# Reading a minibinder's interface with an HTH hxlR-type protein

The starting design is an 82-residue minibinder that rests three helices against a mostly helical surface of its target, an HTH hxlR-type domain-containing protein.

Target sequence: MENPESPAKAPAASIPDVFDPTCSSRHALELIAGKWPMLIISALEGGPMRNAALMRRLGDISQKMLTQTLKELERNGLVIREDKKTVPPHVEYSLSPIGRSLSETLLVLDRWAETHFGALDVARERYDAERDK

Starting binder sequence: SPREIEVARKFRELMRKLSRKGKNPFSLRLAIRMEVAARQGELTNAIIDSALRRLRYFYPRAKGEEAKKIRAMYREVLALKQ

Predicted structure:
């Protein structure tokens, strides 16, 4: 039985815990673990971009997926949407300060991945071969 | 430079095709990073070398026309080094 007097620490909201599925830090990590969030962040490293320019740089993304992913990135404070309020409409997307910090962290991860490409690729190929049987 | 940008764009298109089988974003992410760097005039040999390593990984795993495209891309990317 649980001991209500145990020295439990502060609630998850005051101490981030990425292994807690209800923690906001866990949700942010889950968002960016997908293919498109990371690619959008990388594409925006060079400065503000319009939706059409992002579509061209990303390639195979659908308009629905791009719009949905941009909304989630904005909702999580990683991307800033600026409506210039012109005719014709002109909307730009850019990295927030937190989004730029994440972009810098992804560069560190990229260097790690590039260092280990051989091992990562072997592991993935082994896994895929087992599943394709 | 315009040459760097065009080679980076071609590299991105090739990485998109080669990455369809898996959902691992690293190859496509590298290609996007290379293109951004090229457009900013900040393309380094380190980034170029990373692209060359990725092409060396794919080449022995490819057949026919795909292998030819990878080999051609390798030569274009190599030509960007200083």
């Amino acid at each position: 039985m649980e001991n209500p007097e145990s020295p439990a620490k502060a609630p998850a909201a005051s101490i981030p815990d990425v292994f807690d599925p209800t923690c906001s830090s866990r949700h942010a990590l889950e968002l960016i673990a997908g293919k498109w969030p990371m690619l959008i962040i990388s594409a925006l490293e060079g400065g503000p971009m319009r939706n059409a320019a992002l579509m061209r740089r990303l390639g195979d993304i659908s308009q629905k997926m791009l719009t949905q992913t941009l909304k989630e990135l904005e909702r999580n404070g990683l991307v800033i949407r600026e409506d210039k309020k012109t005719v014709p409409p002109h909307v730009e997307y850019s990295l927030s300060p937190i989004g730029r910090s994440l972009s810098e962290t992804l560069l560190v991860l990229d260097r790690w991945a590039e260092t280990h490409f051989g091992a990562l690729d072997v592991a993935r190929e082994r896994y895929d071969a087992e599943r394709d049987k | 430079s315009p040459r760097e940008i065009e080679v980076a764009r071609k590299f991105r298109e090739l990485m998109r095709k080669l990455s369809r089988k898996g959902k691992n974003p690293f190859s496509l992410r590298l290609a996007i990073r290379m293109e951004v760097a090229a457009r900013q005039g900040e393309l380094t040999n380190a980034i170029i070398d990373s692209a060359l390593r990725r092409l060396r990984y794919f080449y022995p795993r490819a057949k026919g026309e795909e292998a030819k495209k990878i080999r051609a891309m390798y030569r274009e990317v190599l030509a960007l080094k200083q």

The binder's second helix lies in the middle, with Leu28, Arg29 and Ile32 gathered around target Leu39. On one side, the first helix reaches target Arg57 and Asp60. On the other, the third follows the target's acidic Glu114, Asp121 and Glu125.

All structures and outcomes here are computed predictions, so experiments might show something different. Each trial mutates the incumbent, the best binder so far, and is compared with it.

## Arginine 29 to leucine

Is the arginine 29 to leucine variant a weaker or stronger partner for the target? Weaker, the prediction says.

Binder Arg29 forms a salt bridge with target Asp110, hydrogen-bonds to Ser42 and the Met38 backbone, and lies against Met38, Leu39 and Leu106. Leucine cannot make those polar bonds, which probably explains the loss, though the variant cannot be placed reliably. The incumbent stays.

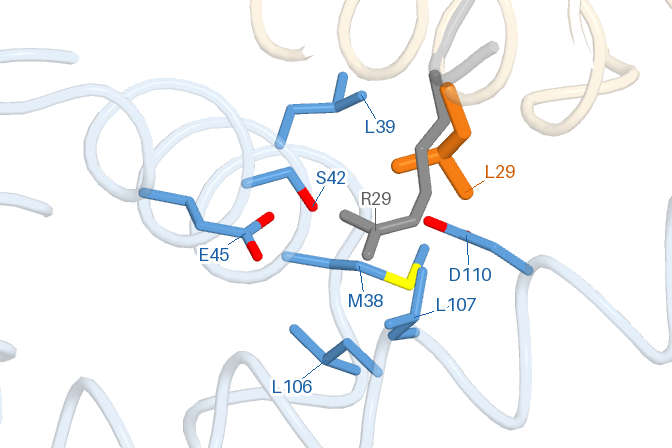
Binder arginine 29 (gray) to leucine (orange), with target residues in blue, including Met38, Ser42 and Asp110. Dashes in these pictures mark polar contacts in a single prediction; the text follows the consensus of the predictions, so the two can differ.

## Arginine 20 to alanine and arginine 54 to lysine

Up, down or flat: where does predicted binding go after these two mutations? Flat.

Binder Arg20 only grazes target Asp60, so alanine has little to lose. Lys54 gives up a salt bridge to target Asp121 and most contact with Phe117, but relief from repulsion by target Arg124 may compensate. Neither mutation is kept.

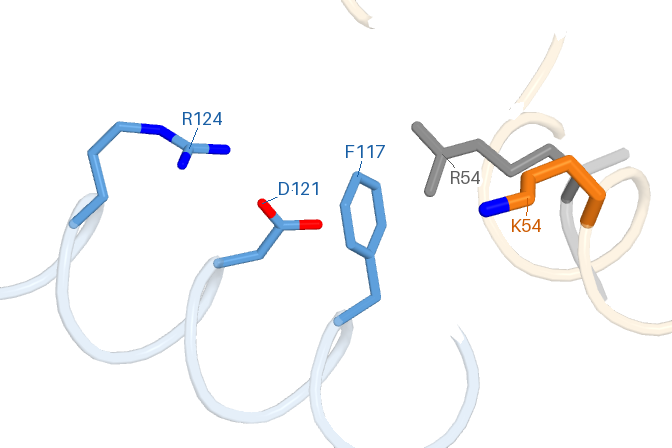
Binder arginine 54 to lysine, beside target Phe117, Asp121 and Arg124.

## Phenylalanine 26 to histidine and arginine 53 to tyrosine

Suppose someone swaps in this pair: is that an upgrade for binding? No, a predicted downgrade.

In the incumbent, Phe26 rests on target Ala113 and Arg53 brushes target Glu114. The more polar histidine may suit that nonpolar spot poorly, but the variant has no dependable modelled position and neither mutation is isolated. Both are dropped.

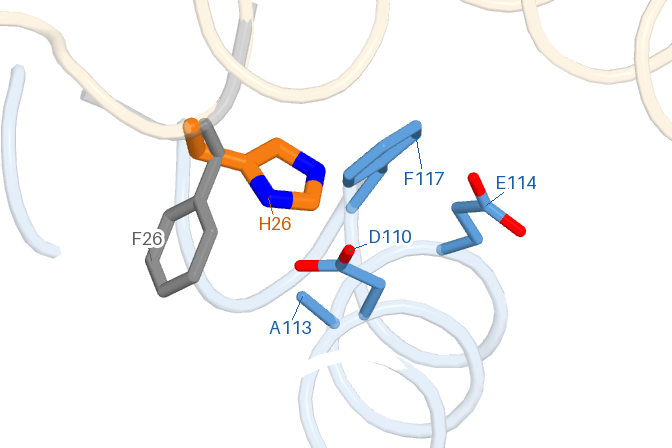
Binder phenylalanine 26 to histidine, overlaid on the incumbent's pose near target Ala113, Glu114 and Phe117.

## Arginine 12 to tryptophan and leucine 30 to tyrosine

How do these two aromatic replacements rate: helpful, harmful or neutral? Neutral, by prediction.

Binder position 12 trades packing and a backbone hydrogen bond at target Arg57 for contact with Leu58. Tyr30 meets target Asp110 and hydrogen-bonds to Glu114, which leucine hardly reaches. Gains and losses may cancel, and the incumbent stands.

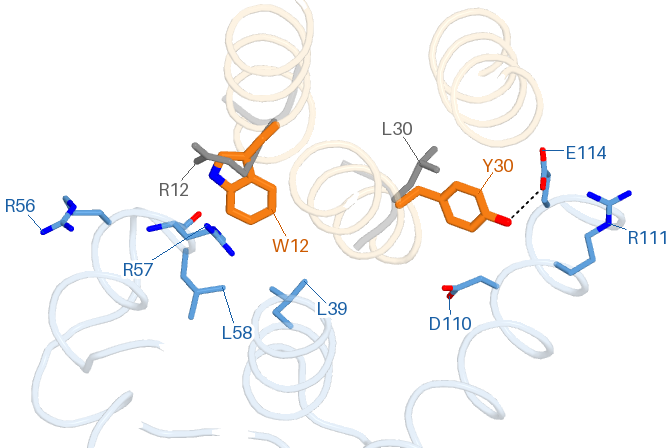
Binder arginine 12 to tryptophan and leucine 30 to tyrosine, with target Arg57, Leu58, Asp110 and Glu114.

## Leucine 28 to phenylalanine

What effect does leucine 28 to phenylalanine have? A neutral one: modelled binding is about the same.

The ring keeps leucine's contact with target Leu39 and extends to Leu58. Either hydrophobic side chain seems to serve here, and the extra reach brings no evident benefit. Leucine stays.

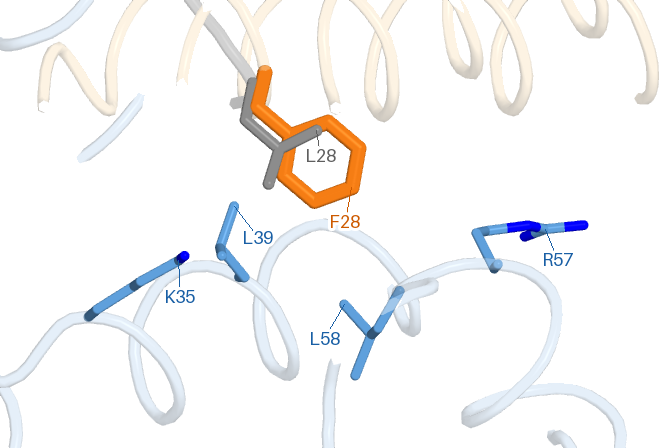
Binder leucine 28 to phenylalanine, near target Leu39 and Leu58.

## Arginine 53 to histidine and arginine 54 to phenylalanine

Does this double mutation make a weaker or stronger partner? Apparently neither, as computed.

On the binder's third helix, His53 gains a hydrogen bond to the backbone of target Glu114 and contact with Phe117. Phe54 lies against both, shedding arginine's attraction to target Asp121 and its repulsion from Arg124. The exchange looks even and is not kept.

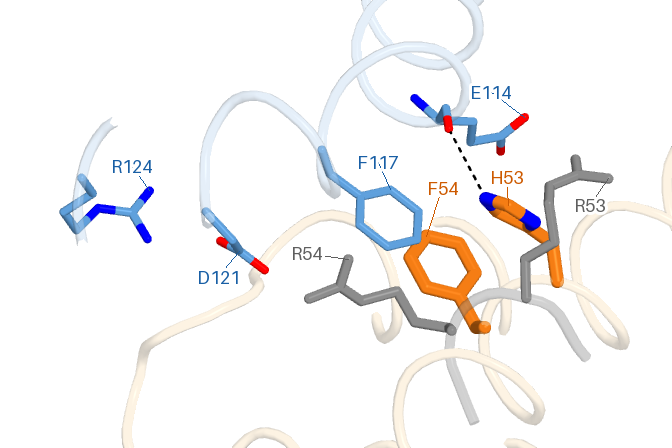
Binder arginine 53 to histidine and arginine 54 to phenylalanine, with target Glu114, Phe117, Asp121 and Arg124.

## Arginine 29 to aspartate and valine 36 to lysine

Is binding up, down or flat with these two charged replacements? Down, in the prediction.

Aspartate puts a negative charge where binder Arg29 pairs with target Asp110, while Lys36 could bring a positive charge near target Arg57. Either might repel, but no trustworthy arrangement emerges to show it. The incumbent remains.

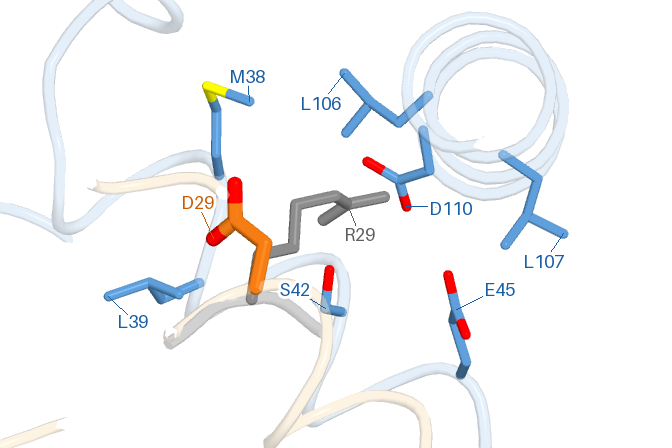
Binder arginine 29 to aspartate, overlaid on the incumbent's pose near target Met38, Ser42 and Asp110.

## Arginine 39 to glutamate and tyrosine 57 to histidine

Suppose both mutations go in: would binding be upgraded? Yes, the predicted upgrade is large.

Binder Arg39 sits close to target Arg57, positive against positive, and glutamate turns that encounter into a salt bridge. Binder His57 hydrogen-bonds to target Asp121, replacing tyrosine's packing against Asp121 and Glu125 and its bond to Glu125. Binder Phe26 also gains target Leu109. The charge reversal is a plausible explanation, although neither mutation is tested alone. Both enter the new incumbent.

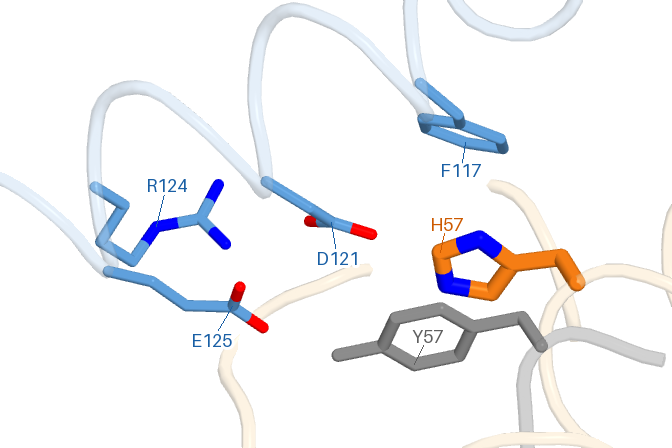
Binder tyrosine 57 to histidine, near target Phe117, Asp121 and Glu125.

## Proline 25 to valine

Does proline 25 to valine help, hurt or leave binding alone? It is predicted to be neutral.

At the start of the binder's second helix, contact shifts from target Met38 to Lys35 and Leu39. Meanwhile, binder Arg12 loses its hydrogen bond to the backbone of target Arg57. Contacts seem merely redistributed, and the incumbent is unchanged.

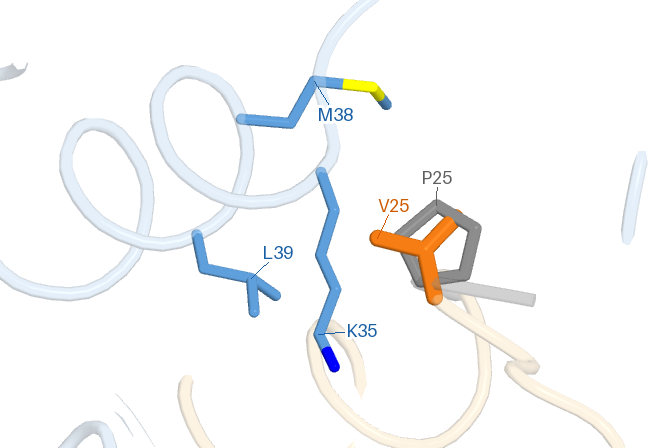
Binder proline 25 to valine, beside target Lys35, Met38 and Leu39.

## Valine 36 to aspartate and arginine 54 to leucine

How would you characterise this pair's effect? Very unfavourable: predicted binding suffers badly.

Binder Leu54 preserves arginine's contact with target Phe117. Asp36 loses valine's light touch on target Ser42, Ala43 and Glu45, and binder Ile32 slips off Ser42. A poorly hydrated charge near acidic Glu45 could be costly, though leucine may share the blame. Both are discarded.

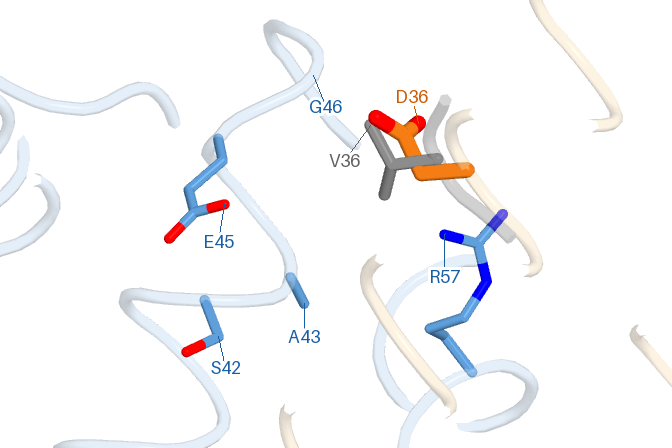
Binder valine 36 to aspartate, with target Ser42, Ala43, Glu45, Gly46 and Arg57.

## Arginine 29 to lysine and arginine 53 to phenylalanine

Is this variant a weaker or stronger partner? Neither, the modelling suggests.

Binder Lys29 keeps the salt bridge to target Asp110 and hydrogen-bonds to Ser42, so a long, positive side chain appears sufficient in this setting. Phe53 forfeits a salt bridge to target Glu114, but binder Arg33 picks one up. The incumbent holds.

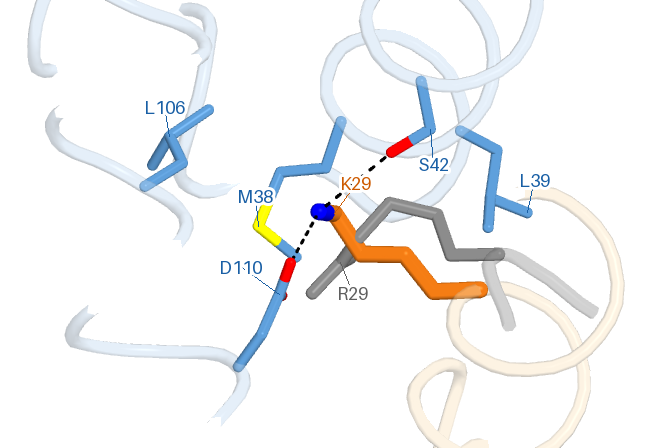
Binder arginine 29 to lysine, among target Met38, Leu39, Ser42 and Asp110.

## Valine 36 to isoleucine

Up, down or flat: binding after valine 36 to isoleucine? Up, as modelled.

Valine only skims the target around Ala43 and Gly46, whereas isoleucine, one carbon larger, settles against both. Those small residues probably leave room for extra nonpolar bulk. Some contacts lapse elsewhere, including binder Arg61's salt bridge to target Glu125, yet this single mutation gives the new incumbent.

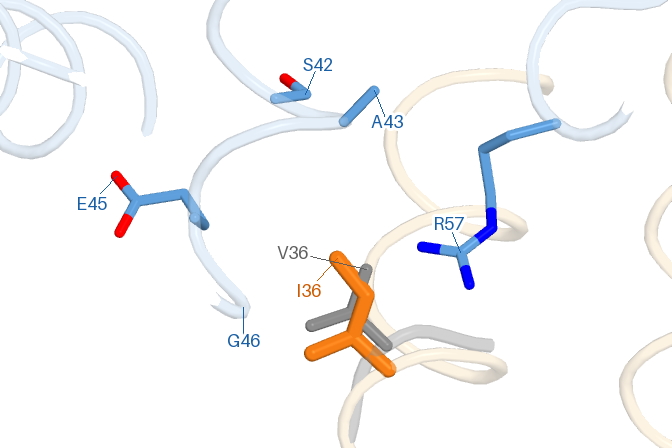
Binder valine 36 to isoleucine, near target Ser42, Ala43 and Gly46.

## Proline 25 to valine and arginine 54 to tyrosine

Suppose these two are swapped in together: is that an upgrade? Yes, binding is expected to improve.

Binder Val25 keeps proline's contacts with target Met38 and Leu39 and adds Lys35. Tyr54 leans on target Glu114 where arginine meets Phe117, and binder Phe26 gains target Met38 and Leu109. Valine alone is neutral in an earlier background, so the benefit may come from tyrosine or from the combination. Both are carried forward.

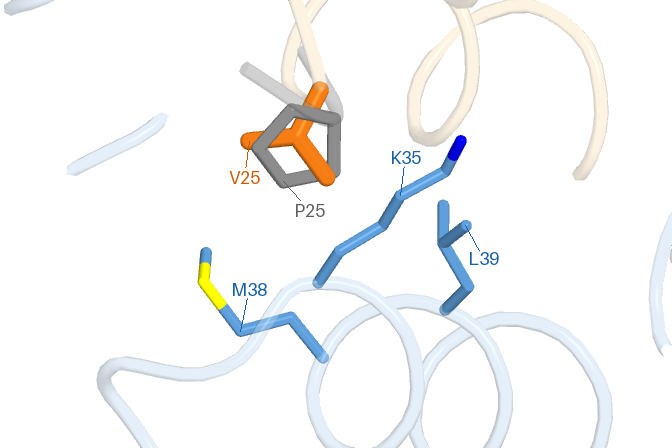
Binder proline 25 to valine, with target Lys35, Met38 and Leu39.

## Leucine 28 to phenylalanine and arginine 29 to lysine

How does this neighbouring pair rate: helpful, harmful or neutral? It harms predicted binding.

Binder Phe28 again adds target Leu58. Lys29 retains the bridge to target Asp110 but loses arginine's hydrogen bonds to Ser42 and the Met38 backbone, and binder Val25 and Phe26 also leave Met38. Each mutation appears in an earlier neutral trial, so tolerance seems to depend on the surrounding residues. Neither is kept.

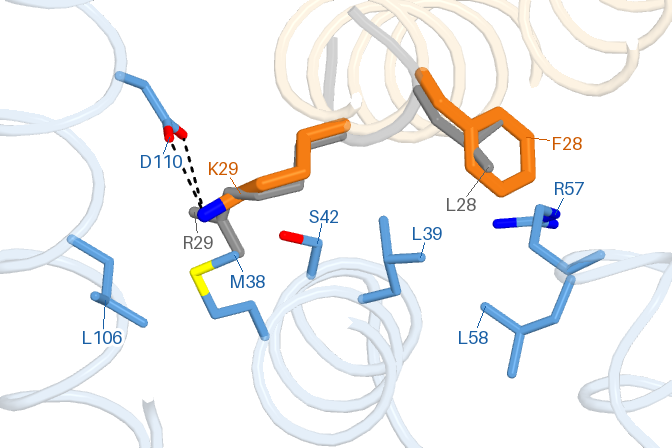
Binder leucine 28 to phenylalanine and arginine 29 to lysine, with target Met38, Leu39, Leu58 and Asp110.

## Arginine 20 to asparagine and leucine 28 to methionine

What is the effect of these two mutations? Neutral: computed binding is essentially unaltered.

Binder Asn20 replaces a salt bridge to target Asp60 with a hydrogen bond, and Met28 covers target Leu39 as leucine does. Each apparently does a similar job to its predecessor. The incumbent stays.

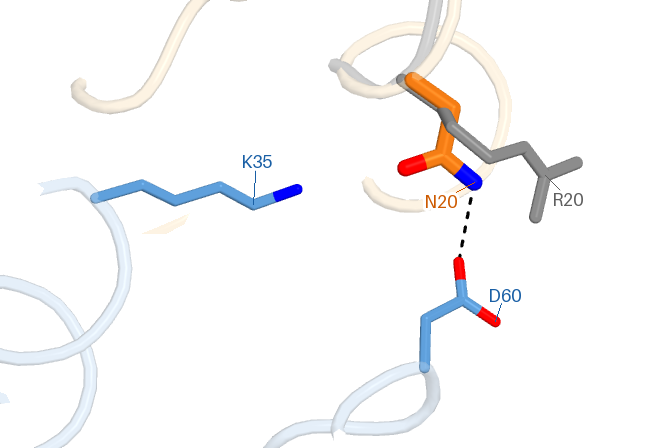
Binder arginine 20 to asparagine, with target Lys35 and Asp60.

## Arginine 16 to lysine and phenylalanine 26 to tyrosine

Do these mutations make a weaker or stronger partner? Far weaker, according to the prediction.

Binder Lys16 scarcely reaches target Gly59 and Asp60, losing arginine's packing and salt bridge. Tyr26 gives up target Met38, Leu109 and Ala113 and lies against Asp110, Glu114 and Phe117. Lysine's shorter reach and tyrosine's hydroxyl in a nonpolar patch could each contribute. Both are rejected.

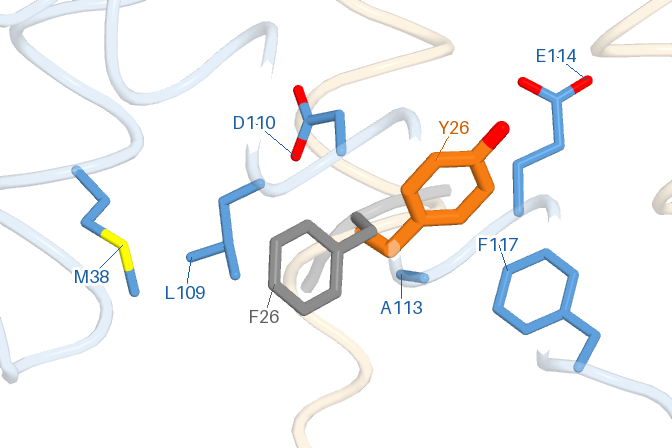
Binder phenylalanine 26 to tyrosine, among target Met38, Leu109, Ala113 and Phe117.

## The resulting design

The best design overall carries proline 25 to valine, valine 36 to isoleucine, arginine 39 to glutamate, arginine 54 to tyrosine and tyrosine 57 to histidine. Its predicted binding is far better than the start's, and its interface is modelled with confidence.

Final binder sequence: SPREIEVARKFRELMRKLSRKGKNVFSLRLAIRMEIAAEQGELTNAIIDSALRYLRHFYPRAKGEEAKKIRAMYREVLALKQ

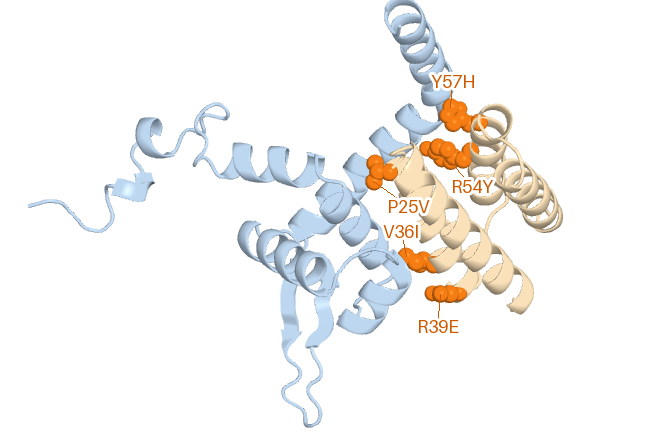
The whole final complex, with the target pale blue, the binder pale orange and side chains that differ from the start as orange spheres.

## What this target wants from a binder

The predictions favour a second helix with nonpolar side chains around a long, positive one at position 29. Arginine there links target Asp110, Ser42 and the Met38 backbone, while lysine passes in only one of two settings. Binder Phe26 covers the patch around target Leu109 and Ala113, Val25 and Ile32 meet Leu39, and isoleucine outperforms valine at position 36. Position 28 accepts several hydrophobic residues, depending on context.

On the flanks, the favoured design complements the target's charges: binder Glu39 faces target Arg57, Arg16 reaches target Asp60, and Arg53, His57 and Arg61 line the target's acidic helix. Binder positions 20, 53 and 54 appear more adaptable.

The predictions argue against removing the positive charge at binder position 29. More tentatively, because these mutations come in pairs, they disfavour a charge at 36, a positive residue at 39, a more polar ring at 26 and a shorter side chain at 16.